# Fitting a nanobody to a greasy patch with a charged rim

How do you cover a hydrophobic surface that is surrounded by charges? The C-terminal domain-containing protein of an extracellular endo-alpha-(1->5)-L-arabinanase from Gammaproteobacteria poses this problem. Its strands offer aromatic and aliphatic side chains, while the lysines and arginines nearby are costly to pull out of water.

Target sequence: MKKALTILLSMLLAGIAHGADLSSASLSGKWTFTHMILDGEKTVPVNLGMEFLPSGEVVNYSRAGKEKNRGNYVIDQGVITYTDKRGPQRWEVKQFDGDTLIVDHKGAEMFFTRP

Starting nanobody: QVQLVESGGGLVQAGDSLRLSCAASGRTLNIYAMAWFRQAPGKEREFVAAIEWIGGDTYYADSVRGRFTISKDNAKNTVNLRMNSLKSEDTAIYYCAAILDPFSAGTDDPDGVDYWGQGTQVTVSS

Structure prediction before any mutation:
């Protein structure tokens, strides 16, 4: 009983403490989109800036650093739903540690890092 | 850099078909989507059609849906626009566009375009 409870509690605490939980707070701030991988092929790296705001907005920047547009995001159970005028797009989170974000979108992995 | 070269424009009669091609060269592996925009005299540049390089999803302006078809050939780094049932209001300069990211203004917003071609004229006479 105590050993099973300790293991369960340890697993719960380890889950909470093992890395940044994906949330609006932990995702907020500036990110750089670097590249994609599809079918094992990596695109040539780019450095396109974006910023997730606590308000639920995403600011996208041009290569020259000017704001291009804004979208909206919602996080639910390891999925970021990114919405712009094309409608909602599902980004399935594959990795998040607060400084690296990898999401799957339509079979392509998109890679983001903090600046 | 990405360079885009359009071809296939010309003068046609209403009801005709025409096929535009756009050849991409340079650092083409980082293209997320290719699109066609058009600009008629005295008007703003407007979205026509787009295709995502990954996954192949396509998008069309309402004014061309059902008449125009966008397609790609990844081996040749080309995108094509087959235009059927052409109307005089389709008269415009058609621009090829390359978009490098999946989250900017979408494929249908000129502000989301990272590279433009020089354009090819399509003129549809009645």

Numbering runs sequentially along each chain, with no antibody scheme. All structures and binding effects here are computed, not measured. Each step mutates the template, meaning the best design so far, and only improvements are carried forward.

## CDR3 and the hydrophobic patch

Step 1. The binder's Phe103, in CDR3, nestles among target Phe33, Met50, Asn60, Tyr82, Trp91 and Phe112. What happens to binding when the binder carries F103K?

Prediction: Binding probably deteriorates. No reliable pose emerges, likely because burying a charge among these largely nonpolar residues is expensive.

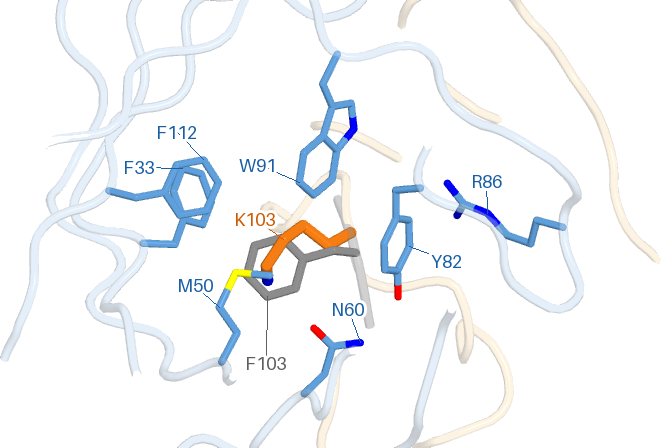
F103K, with the old side chain in gray, the new in orange, and target residues including Phe33, Tyr82 and Trp91 in blue. Here and below, any dashes link polar atoms that lie close in one sampled model; the text follows the consensus of the predictions, so the two can differ.

Step 2. The binder's Gly106 only grazes target Arg86. Tighter or looser binding after G106E?

Prediction: Neither, really. The glutamate forms a salt bridge with target Lys85, but binder Glu52 loses its bridge to target Lys106. Gains and losses may cancel.

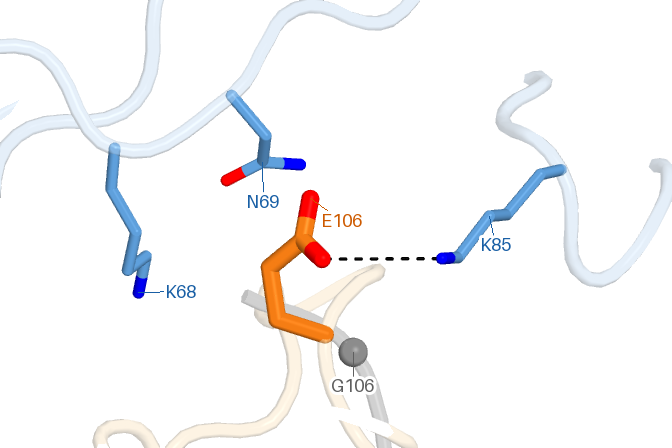
G106E near target Lys68, Asn69 and Lys85, with the old binder laid onto the new pose.

## Around the edges of the patch

Step 3. In CDR1, binder Asn30 rests against target Val44 and Val46. Does N30V help or harm binding?

Prediction: Neither, really. The pose shifts and the valine settles on target Thr43. New polar contacts appear elsewhere, perhaps offsetting the backbone hydrogen bonds that CDR3 loses.

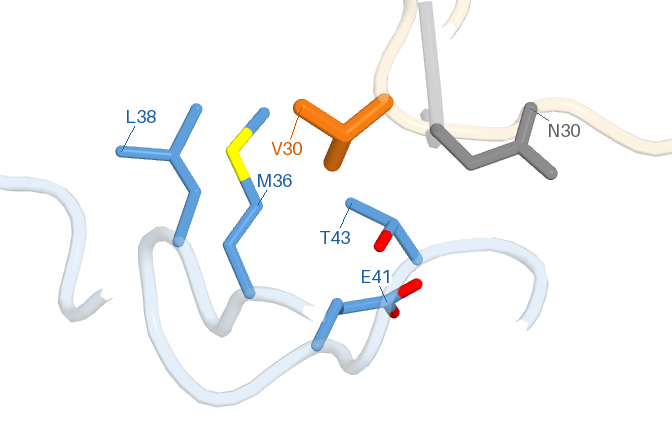
N30V near target Met36, Leu38, Glu41 and Thr43, with the old binder overlaid on the new pose.

Step 4. Binder Asp57, in CDR2, pairs with target Lys106, and binder Ser104, in CDR3, hydrogen-bonds to target Lys68. Is D57N with S104R harmful or helpful to the complex?

Prediction: Harmful. The complex has no dependable pose. Removing an acid and adding a base both seem ill suited to these lysines, though their effects cannot be separated.

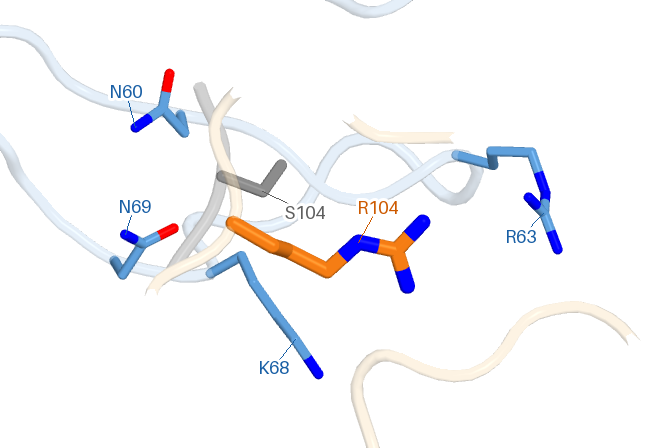
S104R with target Asn60, Arg63, Lys68 and Asn69.

Step 5. Binder Asn30 still lies against target Val44 and Val46. Would N30W make the binder better?

Prediction: Probably not; it looks unchanged. The tryptophan touches target Val44, while contacts with target Arg63 are lost elsewhere. Extra bulk apparently buys little here.

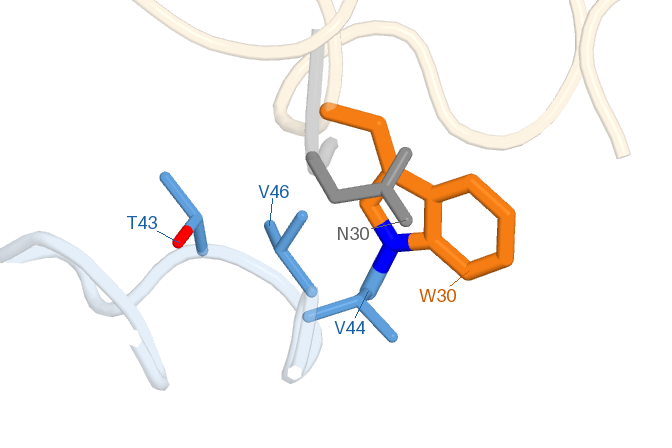
N30W beside target Thr43, Val44 and Val46.

## Along CDR3 and its neighboring loops

Step 6. Binder Ala105 contacts target Asn69, including through a backbone hydrogen bond, and binder Asp111 just brushes target Lys68. What happens to binding with A105F and D111W?

Prediction: Binding probably improves, and this becomes the template. Phe105 lies against target Arg86, while Trp111 finds no lasting partner. Binder Tyr32 and Glu52 also engage that arginine. Aromatic rings pair well with arginine, a plausible explanation, but neither mutation is tested alone.

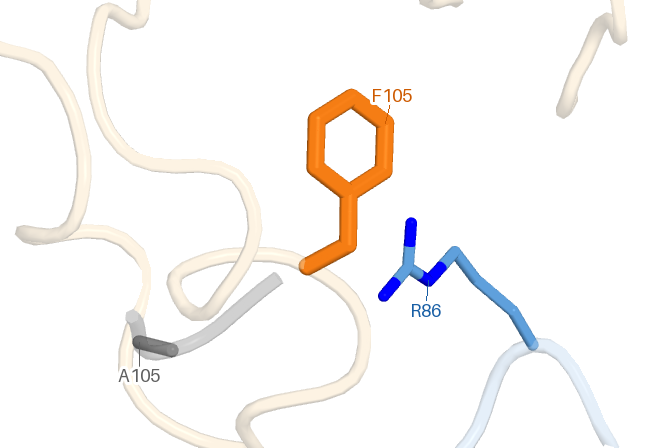
A105F and target Arg86, with the old binder superimposed on the new pose.

Step 7. Binder Leu29, in CDR1, now skims target Glu41, Lys42 and Thr43, while binder Phe103 occupies the hydrophobic patch. Tighter or looser binding after L29K and F103I?

Prediction: Tighter, and both join the template. Ile103 contacts target Phe33, Leu48, Met50, Tyr82, Trp91 and Met110, and Lys29 lightly touches target Leu38 and Glu41. A branched side chain may fit the patch better, or the lysine may benefit from the nearby acid, or both.

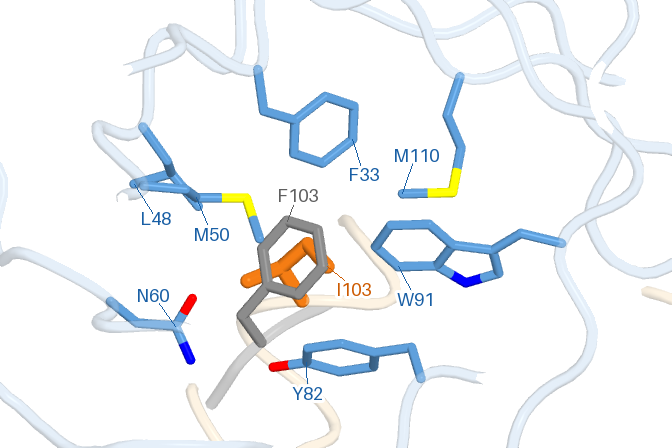
F103I among target Phe33, Leu48, Met50, Tyr82, Trp91 and Met110.

Step 8. Binder Asp101 sits against target Phe33 and Val46, and binder Gly106 has only glancing contact with target Asn69 and the Asp84 to Arg86 stretch. Does D101I with G106S help or harm binding?

Prediction: It harms, badly. No convincing pose remains. Isoleucine looks like a match for those nonpolar neighbors, so the trouble may be that either mutation disturbs the shape of CDR3.

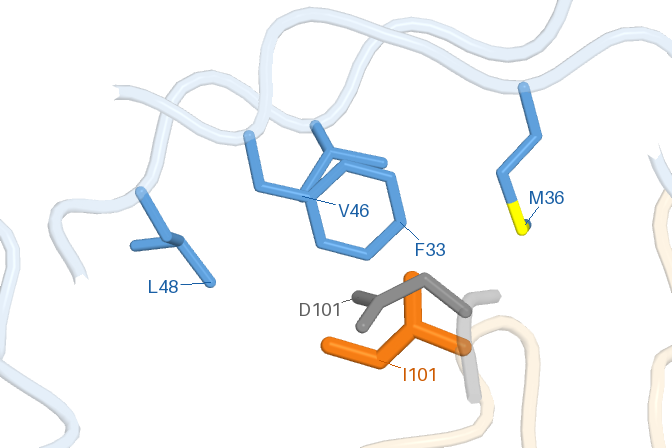
D101I with target Phe33, Met36, Val46 and Leu48.

Step 9. Binder Asp57 still bridges to target Lys106, while binder Ser104 now scarcely reaches target Leu48. Is D57S with S104G harmful or helpful to the complex?

Prediction: Very harmful. There is no trustworthy pose. Losing the salt bridge could explain both this and step 4, but position 104 changes both times too, and glycine may loosen the loop.

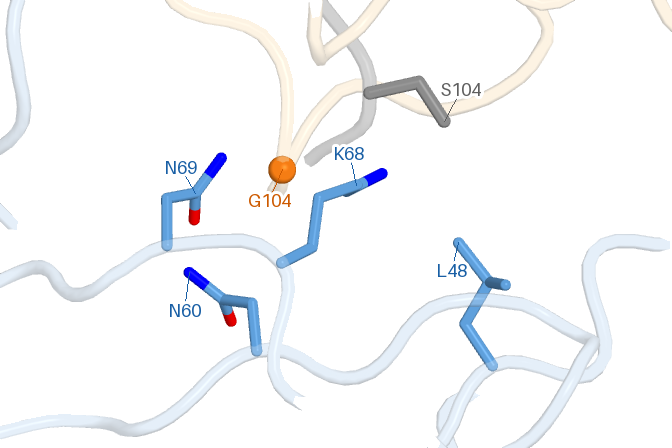
S104G with target Leu48, Asn60, Lys68 and Asn69.

Step 10. Binder Tyr59, in CDR2, leans on target Arg86, and binder Asp101 on target Phe33 and Val46. Would Y59I with D101E make the binder better?

Prediction: Probably not; it looks far worse. The binder cannot be placed with confidence. Keeping the charge at 101 is not enough here: the longer acid may fit poorly, or the tyrosine ring may be missed.

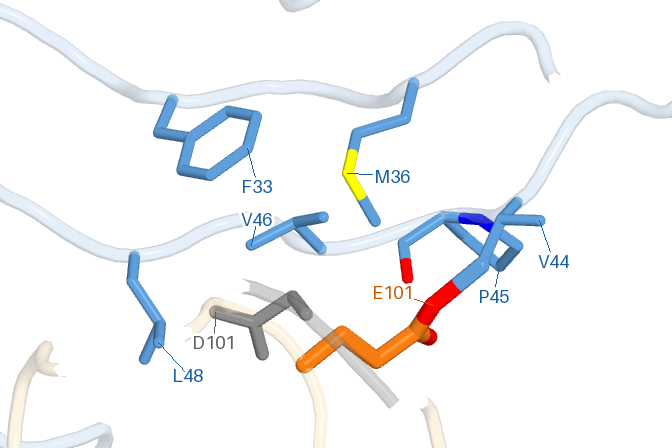
D101E with target Phe33, Met36, Val46 and Leu48.

Step 11. Binder Ile103 fills the patch, and binder Trp111 now rests on target Lys85. What happens to binding with I103L and the reversion W111D?

Prediction: Binding probably deteriorates. Leu103 keeps target Phe33, Met50, Tyr82 and Trp91 but loses Leu48 and Met110, and Asp111 makes no stable contact. Leucine's different branching may cover the patch less well, although the reversion could contribute.

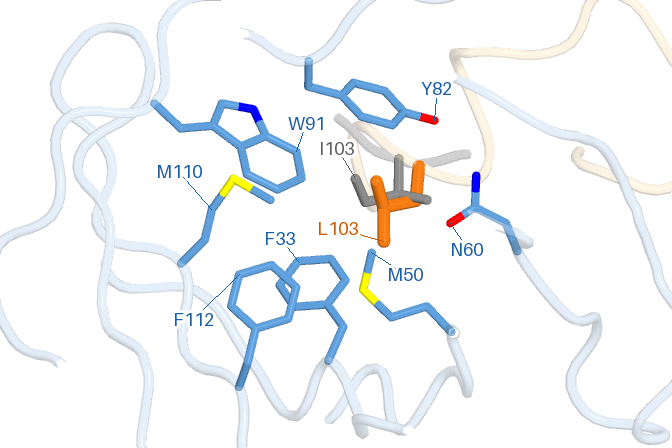
I103L among target Phe33, Met50, Tyr82, Trp91 and Met110.

## The polar rim

Step 12. In the current template, binder Asn30 is only loosely in touch with target Leu38, Thr43 and Val44. Tighter or looser binding after N30S?

Prediction: Tighter, so Ser30 enters the template. It sits against target Thr43 and hydrogen-bonds to the Val44 backbone, while CDR3 rearranges its polar contacts around target Arg86 and Gln89. A small hydroxyl probably supplies a bond that valine and tryptophan, tried on an earlier template, do not.

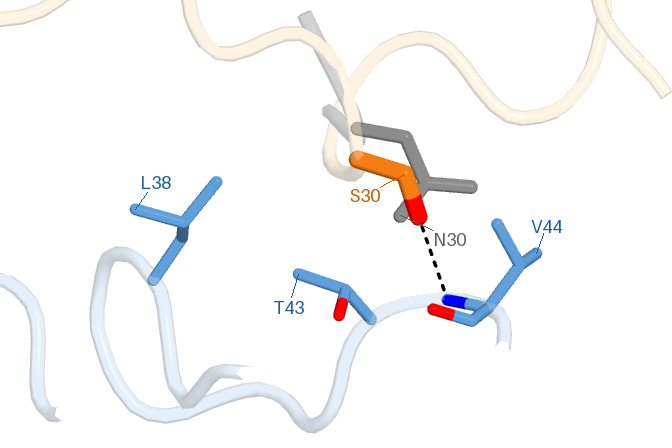
N30S beside target Leu38, Thr43 and Val44.

Step 13. Binder Tyr59 lies against target Arg86, and binder Gly106 hovers by target Asp84, Lys85 and Arg86. Does Y59A with G106R help or harm binding?

Prediction: It harms. Ala59 no longer holds onto the target. Arg106 bridges to target Asp84 but brings its positive charge close to target Lys85. Repulsion, the missing ring, or both may outweigh the new bridge.

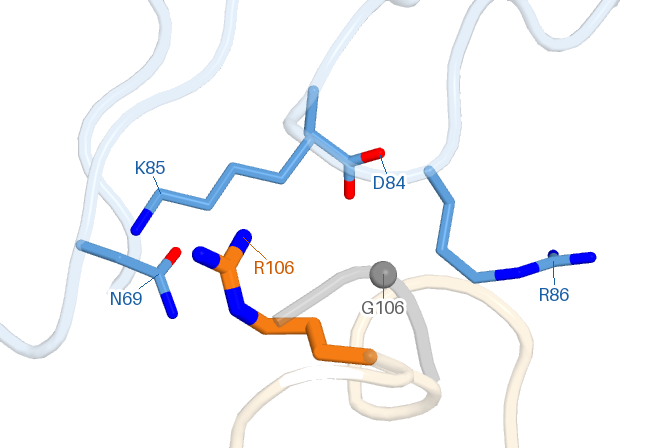
G106R with target Asn69, Asp84, Lys85 and Arg86.

Step 14. Binder Glu52, in CDR2, forms a salt bridge with target Lys106. Is E52S harmful or helpful to the complex?

Prediction: Helpful, and the template takes it. Ser52 makes no consistent contact, so local contacts do not explain the gain. The effect may be indirect: binder Thr107 gains a backbone hydrogen bond to target Arg86, and binder Asp108 bridges to target Lys85.

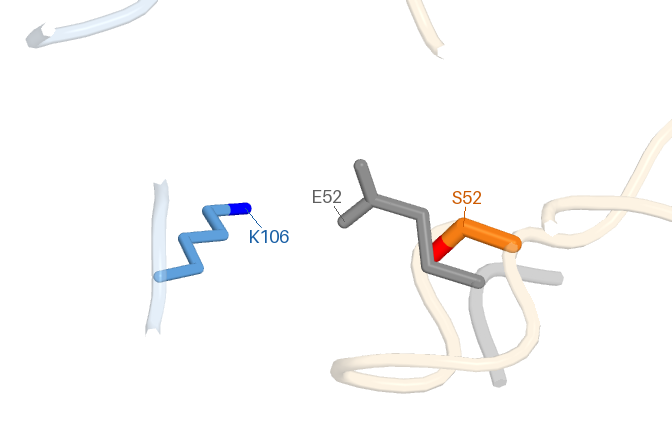
E52S beside target Lys106.

Step 15. Binder Trp111 now lies across target Leu48, Lys68 and Asn69. Would W111G make the binder better?

Prediction: Probably not; it looks unchanged, so the tryptophan stays. Glycine gives up those contacts, and binder Ile103 loses target Leu48. This packing seems to contribute little.

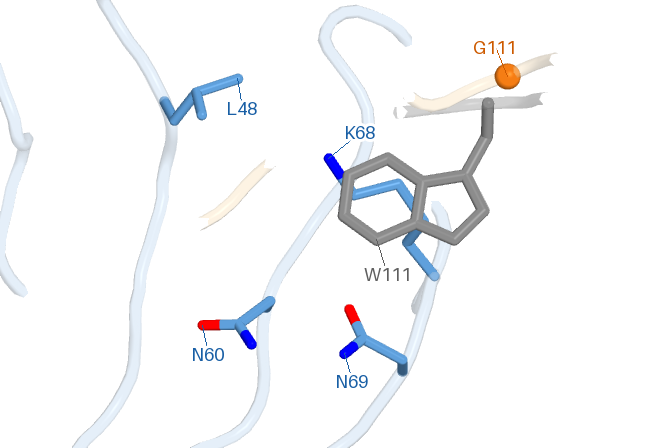
W111G with target Leu48, Asn60, Lys68 and Asn69.

## What this target wants

The best design comes from step 14 and carries L29K, N30S, E52S, F103I, A105F and D111W. It is predicted to be far better than the start, with a confidently modelled interface.

Final sequence: QVQLVESGGGLVQAGDSLRLSCAASGRTKSIYAMAWFRQAPGKEREFVAAISWIGGDTYYADSVRGRFTISKDNAKNTVNLRMNSLKSEDTAIYYCAAILDPISFGTDDPWGVDYWGQGTQVTVSS

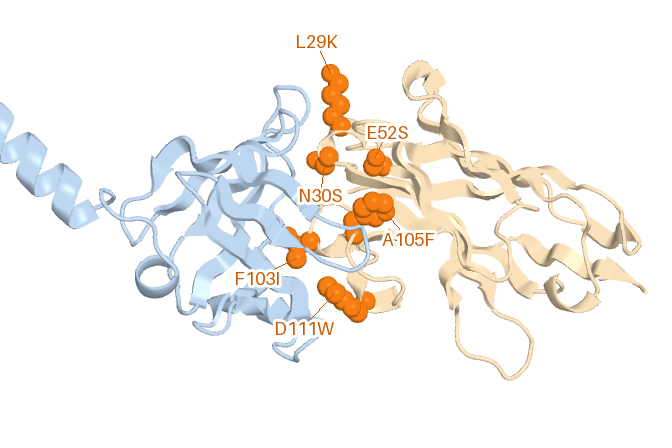
The final complex, with the target pale blue, the binder pale orange and the side chains that differ from the start as orange spheres.

At the center, the predictions favor a hydrophobic side chain at binder position 103, facing target Phe33, Met50, Tyr82 and Trp91. The best design uses isoleucine, with binder Pro102 alongside. At binder position 30 they favor a small hydrogen-bonding residue that reaches the target's Val44 backbone, and at 52, serine over glutamate.

Around the rim, the favored design sets binder Tyr59 and Phe105 against target Arg86. Its acids Asp57, Asp108 and Asp114 meet the target's basic residues, and its Lys29 meets target Glu41. None of these is tested by a single mutation, so their individual worth is uncertain. The bulk of binder Trp111 looks dispensable.

The predictions argue against lysine at binder position 103. With the caveat that these mutations come in pairs, they also discourage arginine at 104 or 106, near the target's lysines, and replacing binder Asp57, Tyr59, Asp101 or Ser104.